# Nanobody variants against a Lacticaseibacillus cytosolic protein

The target, a cytosolic protein from Lacticaseibacillus: METYNDVLKLLKRYGTYVHLGKRLYDMELVAIELDRLHKTGLLENSDYARAKIILNHAHEEEVRNPLKLTTRRKDTDDR

The starting nanobody, numbered sequentially along its chain: QVQLVESGGGLVQAGGSLRLSCAASGLTVSDYDMGWFRQAPGKEREFVAAILWNGITGYADSVKGRFTISRDNSKNTQYLQMNSLKPEDTAVYYCAAYEEKGTLLGRRKYYWGQGTQVTVSS

Backbone model:
């Protein structure tokens, strides 16, 4: 597991399909589901740790280079 | 100011070992989800290893069994022990730290080091 897409494949194996069509919203759902699966003991530690870091990296990339929609940056992300 | 500084890179023959260090200032390593990424020339940056704030670790499949991530909270430093190195491990290795708190819909802070070159000759 090395990419954000691999994290999505991992969630599919646990019956979770993340496809809202908006990447930042999808990433939030991925974060919530990863935490839930780990807290309930279904997701093992090593998969949880690598998925968390891969997700954070993908989120960083999405914030810096959003998909080419005209959504206002200050409405969705800025500090 | 937050700063991550990598060290320990170099040239090594295949089968050899290196230990990378990532010394942090301006943040406490045990409060962050941290990891290592690497980037070979002409390729995208790829995940290598993770150590979460609570100490849970994880690895890319290509390095599992050969690399070990750890940290020393008293030195505010994380480490990557790289054993059985292969020419395919040749890359610039980057230390990363990610805020664990908050939602991904809001602001999250992330930090990178400058990178350290690892070259594995055959």
């Amino acid at each position: 597991m090395e990419t954000y897409n691999d994290v999505l494949k991992l969630l599919k194996r646990y019956g979770t399909y993340v496809h809202l069509g908006k990447r930042l919203y999808d990433m939030e759902l991925v974060a919530i589901e990863l935490d839930r699966l780990h807290k309930t003991g279904l997701l093992e530690n090593s998969d949880y740790a690598r998925a968390k870091i891969i997700l954070n990296h993908a989120h960083e990339e999405e914030v810096r280079n959003p998909l080419k929609l005209t959504t206002r940056r200050k409405d969705t992300d800025d500090r | 100011q937050v700063q991550l500084v990598e060290s320990g890179g170099g040239l090594v023959q295949a089968g050899g070992s290196l230990r990378l260090s990532c010394a942090a200032s301006g943040l406490t390593v045990s409060d962050y989800d941290m990891g290592w990424f690497r980037q070979a020339p002409g390729k995208e940056r790829e995940f290598v290893a993770a150590i979460l704030w609570n100490g849970i670790t994880g690895y890319a499949d290509s390095v599992k069994g050969r690399f070990t991530i750890s940290r020393d909270n008293s030195k505010n430093t994380q480490y990557l022990q790289m054993n059985s190195l292969k020419p395919e491990d040749t890359a610039v290795y980057y230390c990363a730290a990610y805020e664990e708190k908050g939602t991904l819909l809001g602001r999250r802070k992330y930090y990178w080091g400058q990178g350290t070159q690892v070259t594995v000759s055959s």

All structures and binding outcomes here were computed, and none was measured in the laboratory.

## The CDR loops and target I53

The predicted outcome of the binder mutations G35->Y and L104->D was a much less stable complex. G35 in CDR1 had made no lasting contact, while L104 in CDR3 had rested against target M27, L55 and H59 and hydrogen-bonded through its backbone to E28 and H59. The variant could not be placed reliably. Aspartate probably suited that oily patch beside an acid poorly, though tyrosine may also have caused crowding.

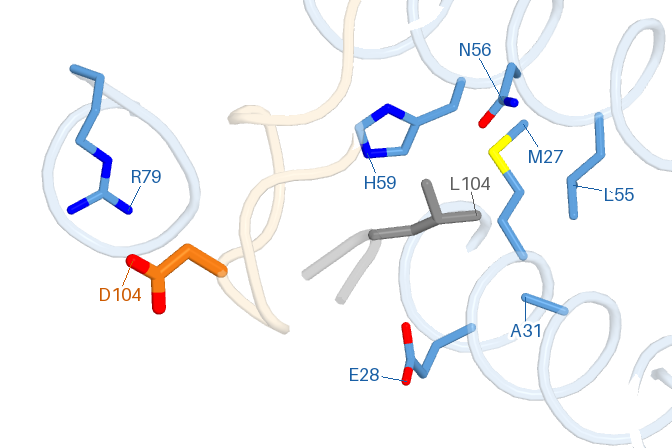
L104->D on the earlier pose near target M27, E28, L55 and H59, with the old side chain gray, the new one orange and target residues blue. The close-ups each come from a single predicted structure, whose polar contacts are dashed; some don't hold up in repeat predictions, and the text doesn't count them.

A50->M with L52->I, against the incumbent, gave the incumbent a large predicted advantage. Both CDR2 residues had touched target I53, and L52 also met Y48, A49 and K52. No dependable pose emerged. Both replacements were hydrophobic, so size or shape was the likelier problem.

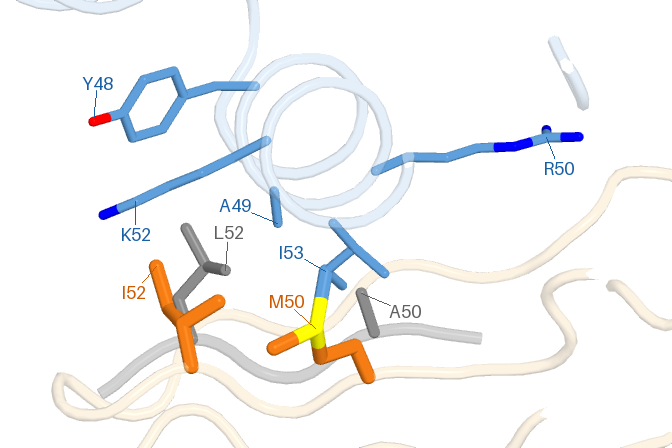
L52->I and A50->M near target Y48, A49, K52 and I53.

With D33->F and L105->Y, the binder was predicted to bind far less avidly. D33 had only grazed target K52, I53 and N56, while L105 had leaned on L24, Y25 and E28. The variant's placement was uncertain, leaving no way to tell which ring was harder to accommodate.

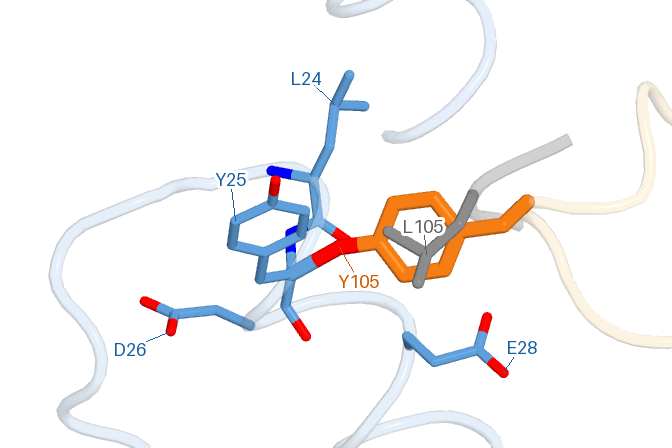
L105->Y near target L24, Y25 and E28.

A computed pass on A50->D with Y98->D suggested severe harm to binding. Y98 in CDR3 had covered target I53, N56 and H57 and hydrogen-bonded to H57 and E60. No trustworthy pose was found, plausibly because both mutations brought charge toward the nonpolar I53.

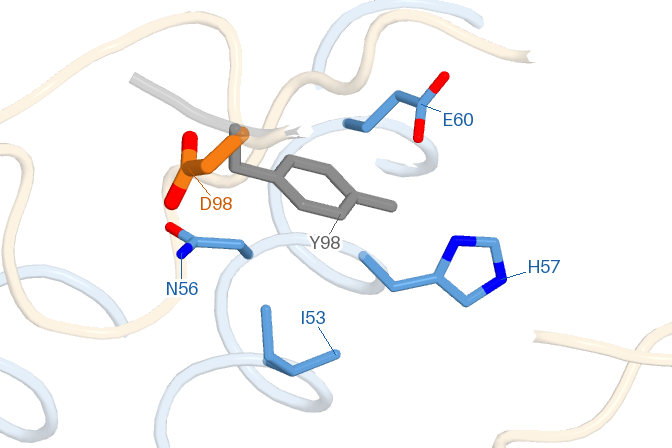
Y98->D on the earlier pose near target I53, N56, H57 and E60.

## Around target K52 and N56

D33->M with R107->K left the modelled stability of the complex about unchanged. M33 settled against target K52 and N56, which aspartate had merely brushed, and binder position 107 stayed out of steady contact. The added contact brought no evident gain, so the starting design remained the incumbent.

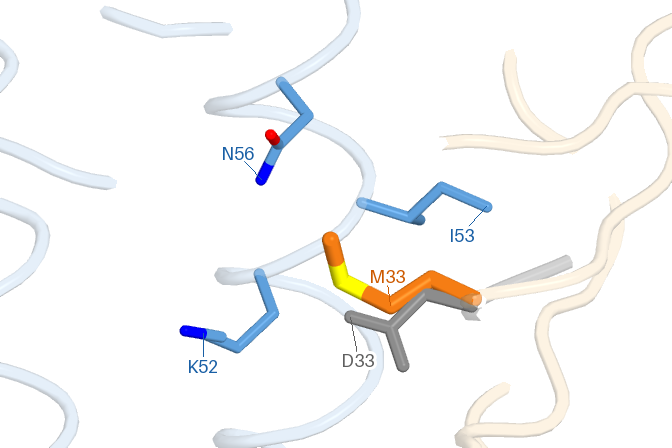
D33->M near target K52, I53 and N56.

G35->V with Y98->S fell far behind the incumbent in predicted binding. V35 reached target I53, but S98 kept only a hydrogen bond to N56 in place of tyrosine's broad contacts. Binder D33 and E100 gained salt bridges to target K52, while L104 lost M27. The new polar contacts apparently could not make up for what was lost.

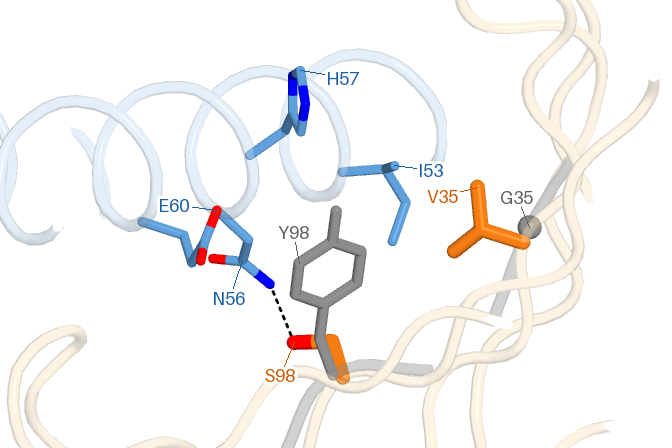
Y98->S and G35->V near target I53, N56, H57 and E60.

Carrying G35->M and L104->M, the binder was expected to hold the target much more weakly. No convincing pose survived, although methionine preserved the oily character that L104 had offered target M27 and L55. Every replacement of G35 had accompanied a large loss, hinting at little room there.

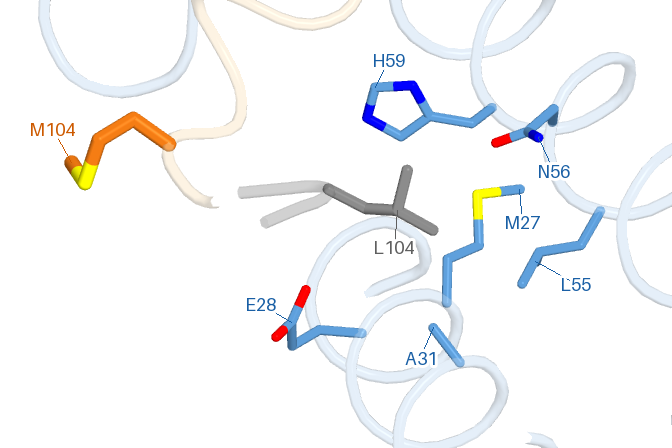
L104->M on the earlier pose near target M27, E28, L55 and H59.

L52->Y with R107->W seemed, by prediction, to hurt binding badly, and its pose was unreliable. Binder R107 had made no steady contact, whereas L52 had fitted among target Y48, A49, K52 and I53. Tyrosine may have overfilled that site, though tryptophan could have disturbed CDR3.

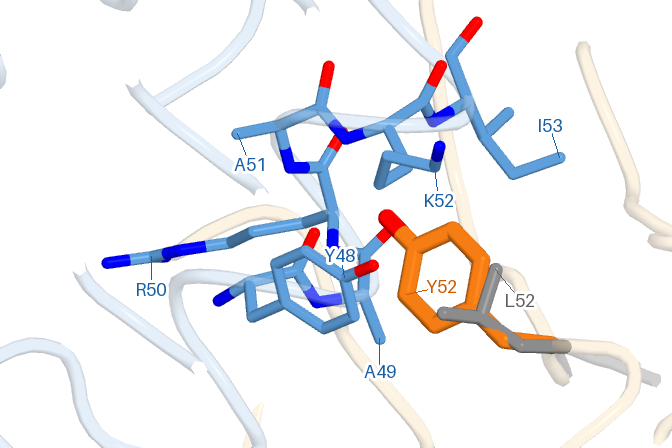
L52->Y on the earlier pose near target Y48, A49, K52 and I53.

G58->K with Y110->N was computed to destabilize the complex greatly. G58 in CDR2 had skimmed target S46, A49 and R50, and Y110 in CDR3 had lain against E60. The variant found no credible placement. Lysine may have added unwelcome bulk and positive charge beside target R50.

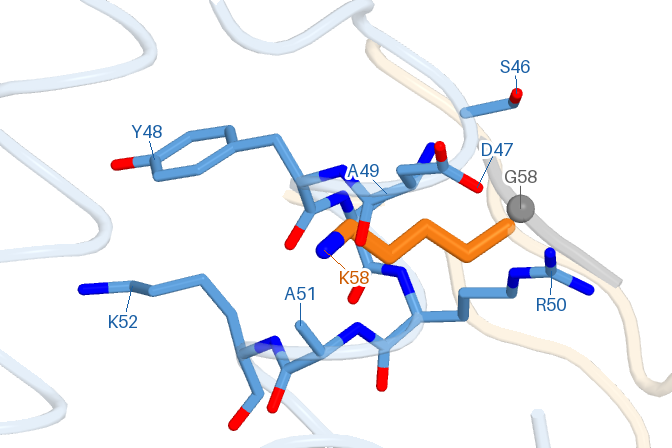
G58->K on the earlier pose near target S46, A49 and R50.

## CDR3 along target E28, H59 and E60

L104->R with L105->W left the predicted advantage plainly with the incumbent. R104 only grazed target E28, despite their opposite charges. W105 moved from leucine's site by target L24 and Y25 onto E28, A31, L55, N56 and H59. It thus took over much of L104's patch, apparently without full compensation.

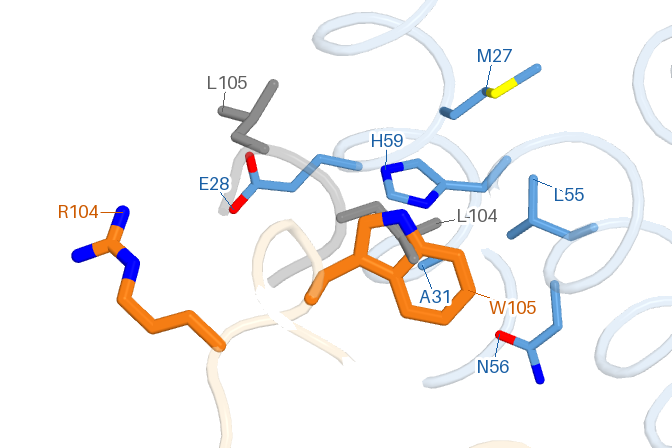
L105->W and L104->R near target E28, A31, L55 and H59, with the old binder laid onto the new pose.

With G106->A and Y110->K, the binder was predicted to bind more avidly, and this variant became the incumbent. A106 lost glycine's faint touch on target H59, while K110 lay against E60 as tyrosine had. The loop shifted, with L104 gaining side-chain contact with target E28 and L105 trading its own for a backbone hydrogen bond. Lysine may complement the acidic E60, though no salt bridge appeared, and alanine may stiffen the loop. Neither mutation was tested alone.

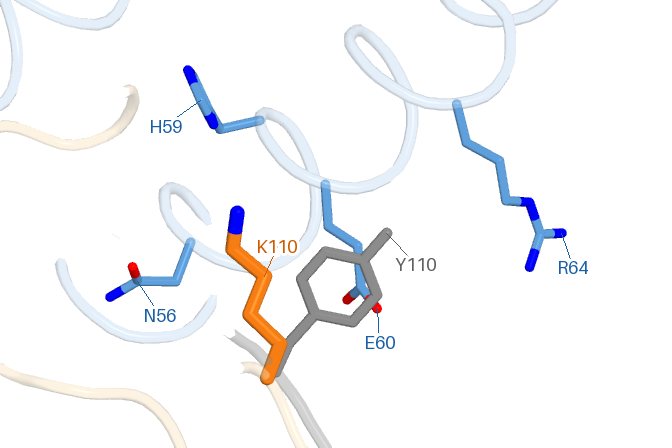
Y110->K near target N56, H59, E60 and R64.

M34->L with Y98->F looked binding-neutral in the model and was not kept. Binder position 34 still only brushed target I53. F98 stayed against I53 and N56 but lost the H57 contact and the hydrogen bond to E60, suggesting that the ring mattered more than its hydroxyl.

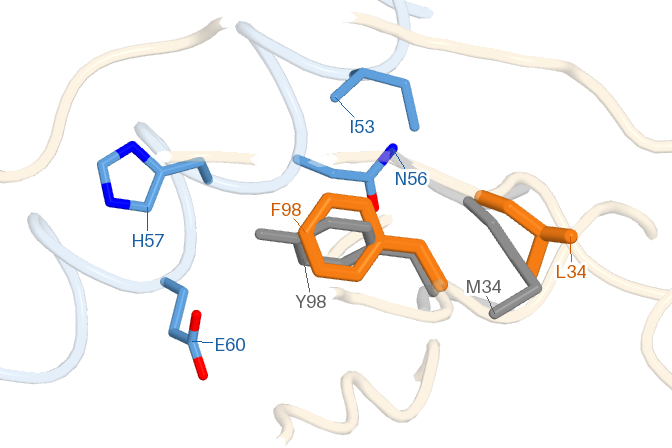
Y98->F and M34->L near target I53, N56, H57 and E60.

The computed result of D33->E with L104->W was a far less stable complex. E33, like aspartate, stayed at the fringe of target K52 and I53. W104 spread across target E28, A31, L55, N56 and H59, but lost M27 and moved its backbone hydrogen bond from E28 to H59. These contacts do not readily explain so large a loss.

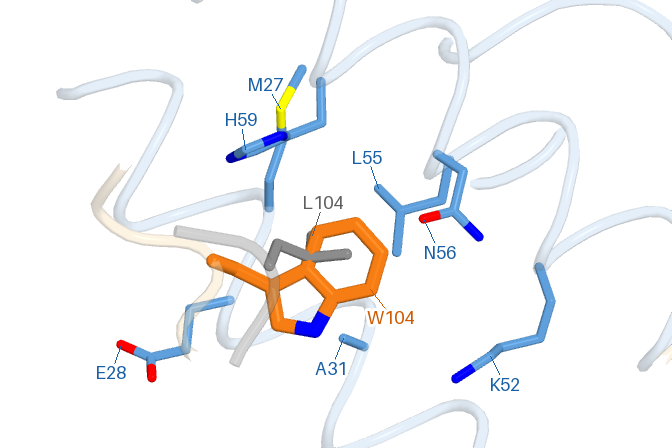
L104->W near target M27, E28, A31, L55 and H59.

Against Y98->R with L105->I, the incumbent won the predicted comparison by a wide margin. The variant had no reliable pose. Arginine removed the ring covering target I53, N56 and H57, and isoleucine's branching may have disturbed the backbone with which L105 had bonded to E28.

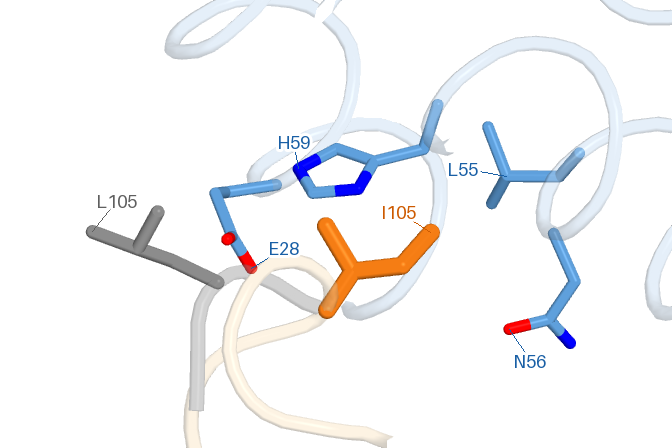
L105->I on the earlier pose near target E28, L55, N56 and H59.

## CDR2 and the tip of CDR3

With A50->D and L52->F, modelled binding was much weaker and the pose uncertain. In the incumbent, A50 touched target A49 and I53, and L52 met Y48, A49 and K52. Burying an acid or enlarging the leucine could each have spoiled this close fit.

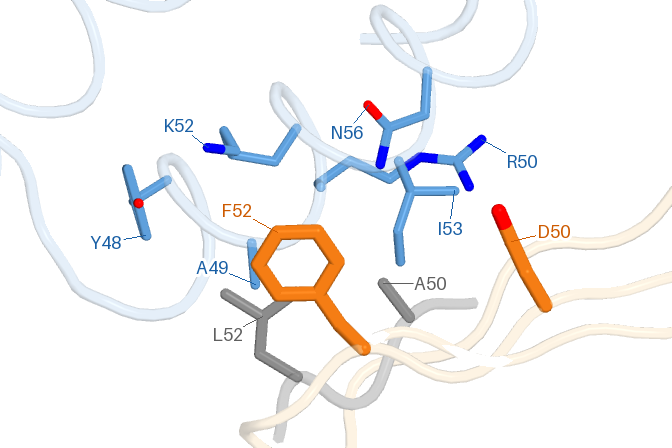
L52->F and A50->D near target Y48, A49, K52 and I53.

D33->S with L52->G appeared to damage predicted binding heavily. Neither new residue kept a steady contact, and binder A50 lost target A49. Removing leucine probably left a gap over target Y48, A49 and K52, so smaller fared no better than larger here.

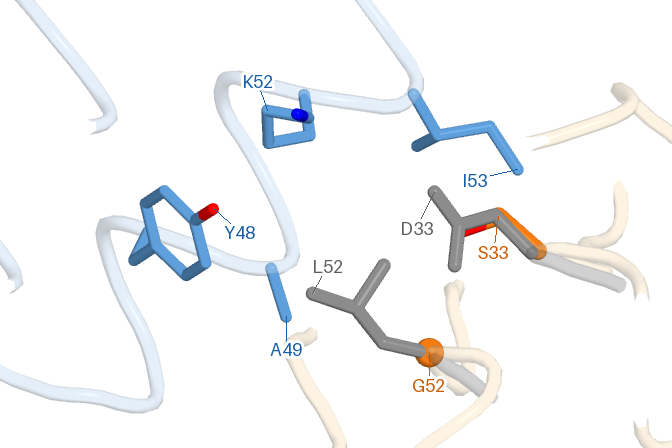
L52->G and D33->S near target Y48, A49, K52 and I53.

A50->E with L105->I was predicted to destabilize the complex sharply, with no dependable placement. Glutamate put length and charge where alanine had met target A49 and I53. Isoleucine again replaced the leucine whose backbone bonded to E28, and either mutation could have been responsible.

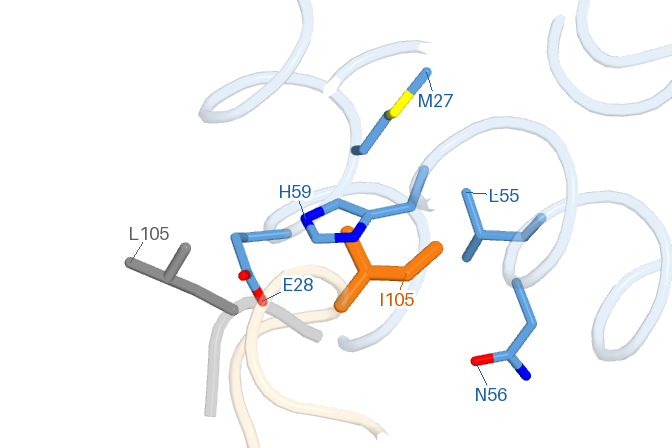
L105->I on the earlier pose near target M27, E28, L55 and H59.

I56->W with L104->F took the predicted advantage and became the incumbent. In CDR2, I56 had touched target N45 and A49, whereas W56 reached H38, N45 and Y48, where its broad ring could meet other rings. F104 kept only E28, while L105 moved onto target M27, E28 and A31. The gain may have come from the new CDR2 surface, the rearranged CDR3 or both.

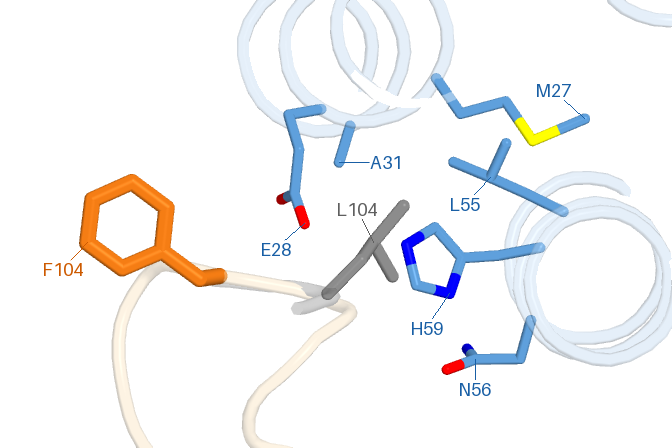
L104->F near target M27, E28, A31, L55 and H59.

With A50->Q and F104->V, the binder was expected to bind far less avidly, and no firm pose emerged. Valine removed the ring lying against target E28. Glutamine, though uncharged, accompanied a large loss like every other replacement of A50, suggesting tight space beside target I53.

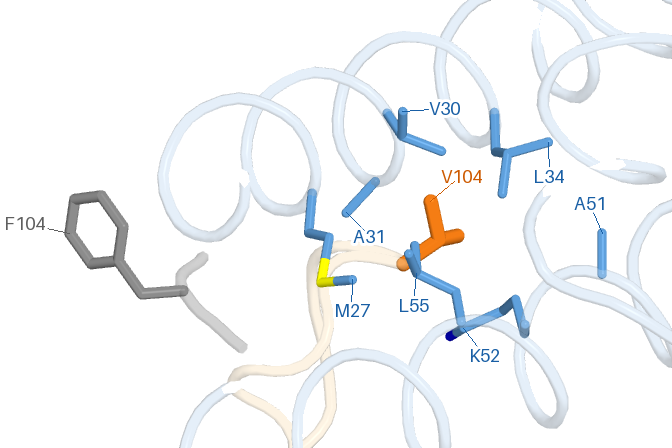
F104->V on the earlier pose near target M27, A31 and L55.

## What this target wants from a binder

The best design carried I56->W, L104->F, G106->A and Y110->K, and was predicted to bind far better than the start.

Its sequence: QVQLVESGGGLVQAGGSLRLSCAASGLTVSDYDMGWFRQAPGKEREFVAAILWNGWTGYADSVKGRFTISRDNSKNTQYLQMNSLKPEDTAVYYCAAYEEKGTFLARRKKYWGQGTQVTVSS

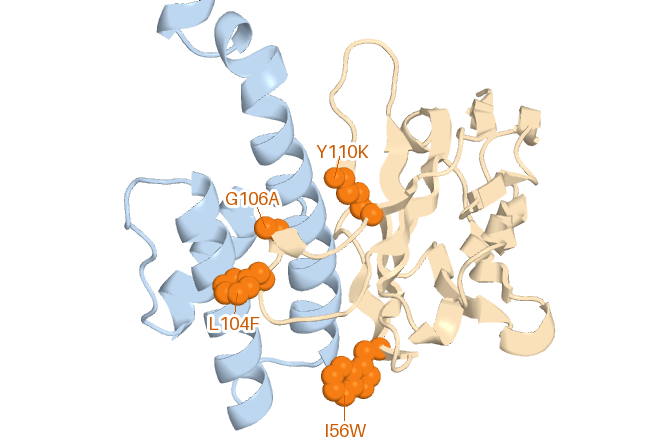
The whole final complex, with the target pale blue, the binder pale orange and side chains that differ from the start as orange spheres.

The predictions favor a snug, nonpolar cover over target I53 and its neighbors: binder framework residues F37 and F47, a small alanine at 50, leucine at 52, and tyrosine or phenylalanine at 98. They also favor tryptophan at 56, toward target H38 and Y48, paired with phenylalanine at 104. In that design, L105 covered target M27, A31, L55 and H59, and the backbone at 105 and 106 hydrogen-bonded to E28.

Around this core, the final model placed binder D33 and E100 in salt bridges with target K52, and D61 with R50. Binder Y98, W112 and K110 met target E60, the lysine having been favored together with A106.

The predictions argue against enlarging binder G35, A50 or G58, reshaping L52, losing the ring at 98, or putting charge at 104. Hydrophobicity alone was no guarantee, since variants with methionine, tryptophan or valine at 104 also lost. All mutations came in pairs, so these preferences are inferences, firmest where a position fared alike with different partners.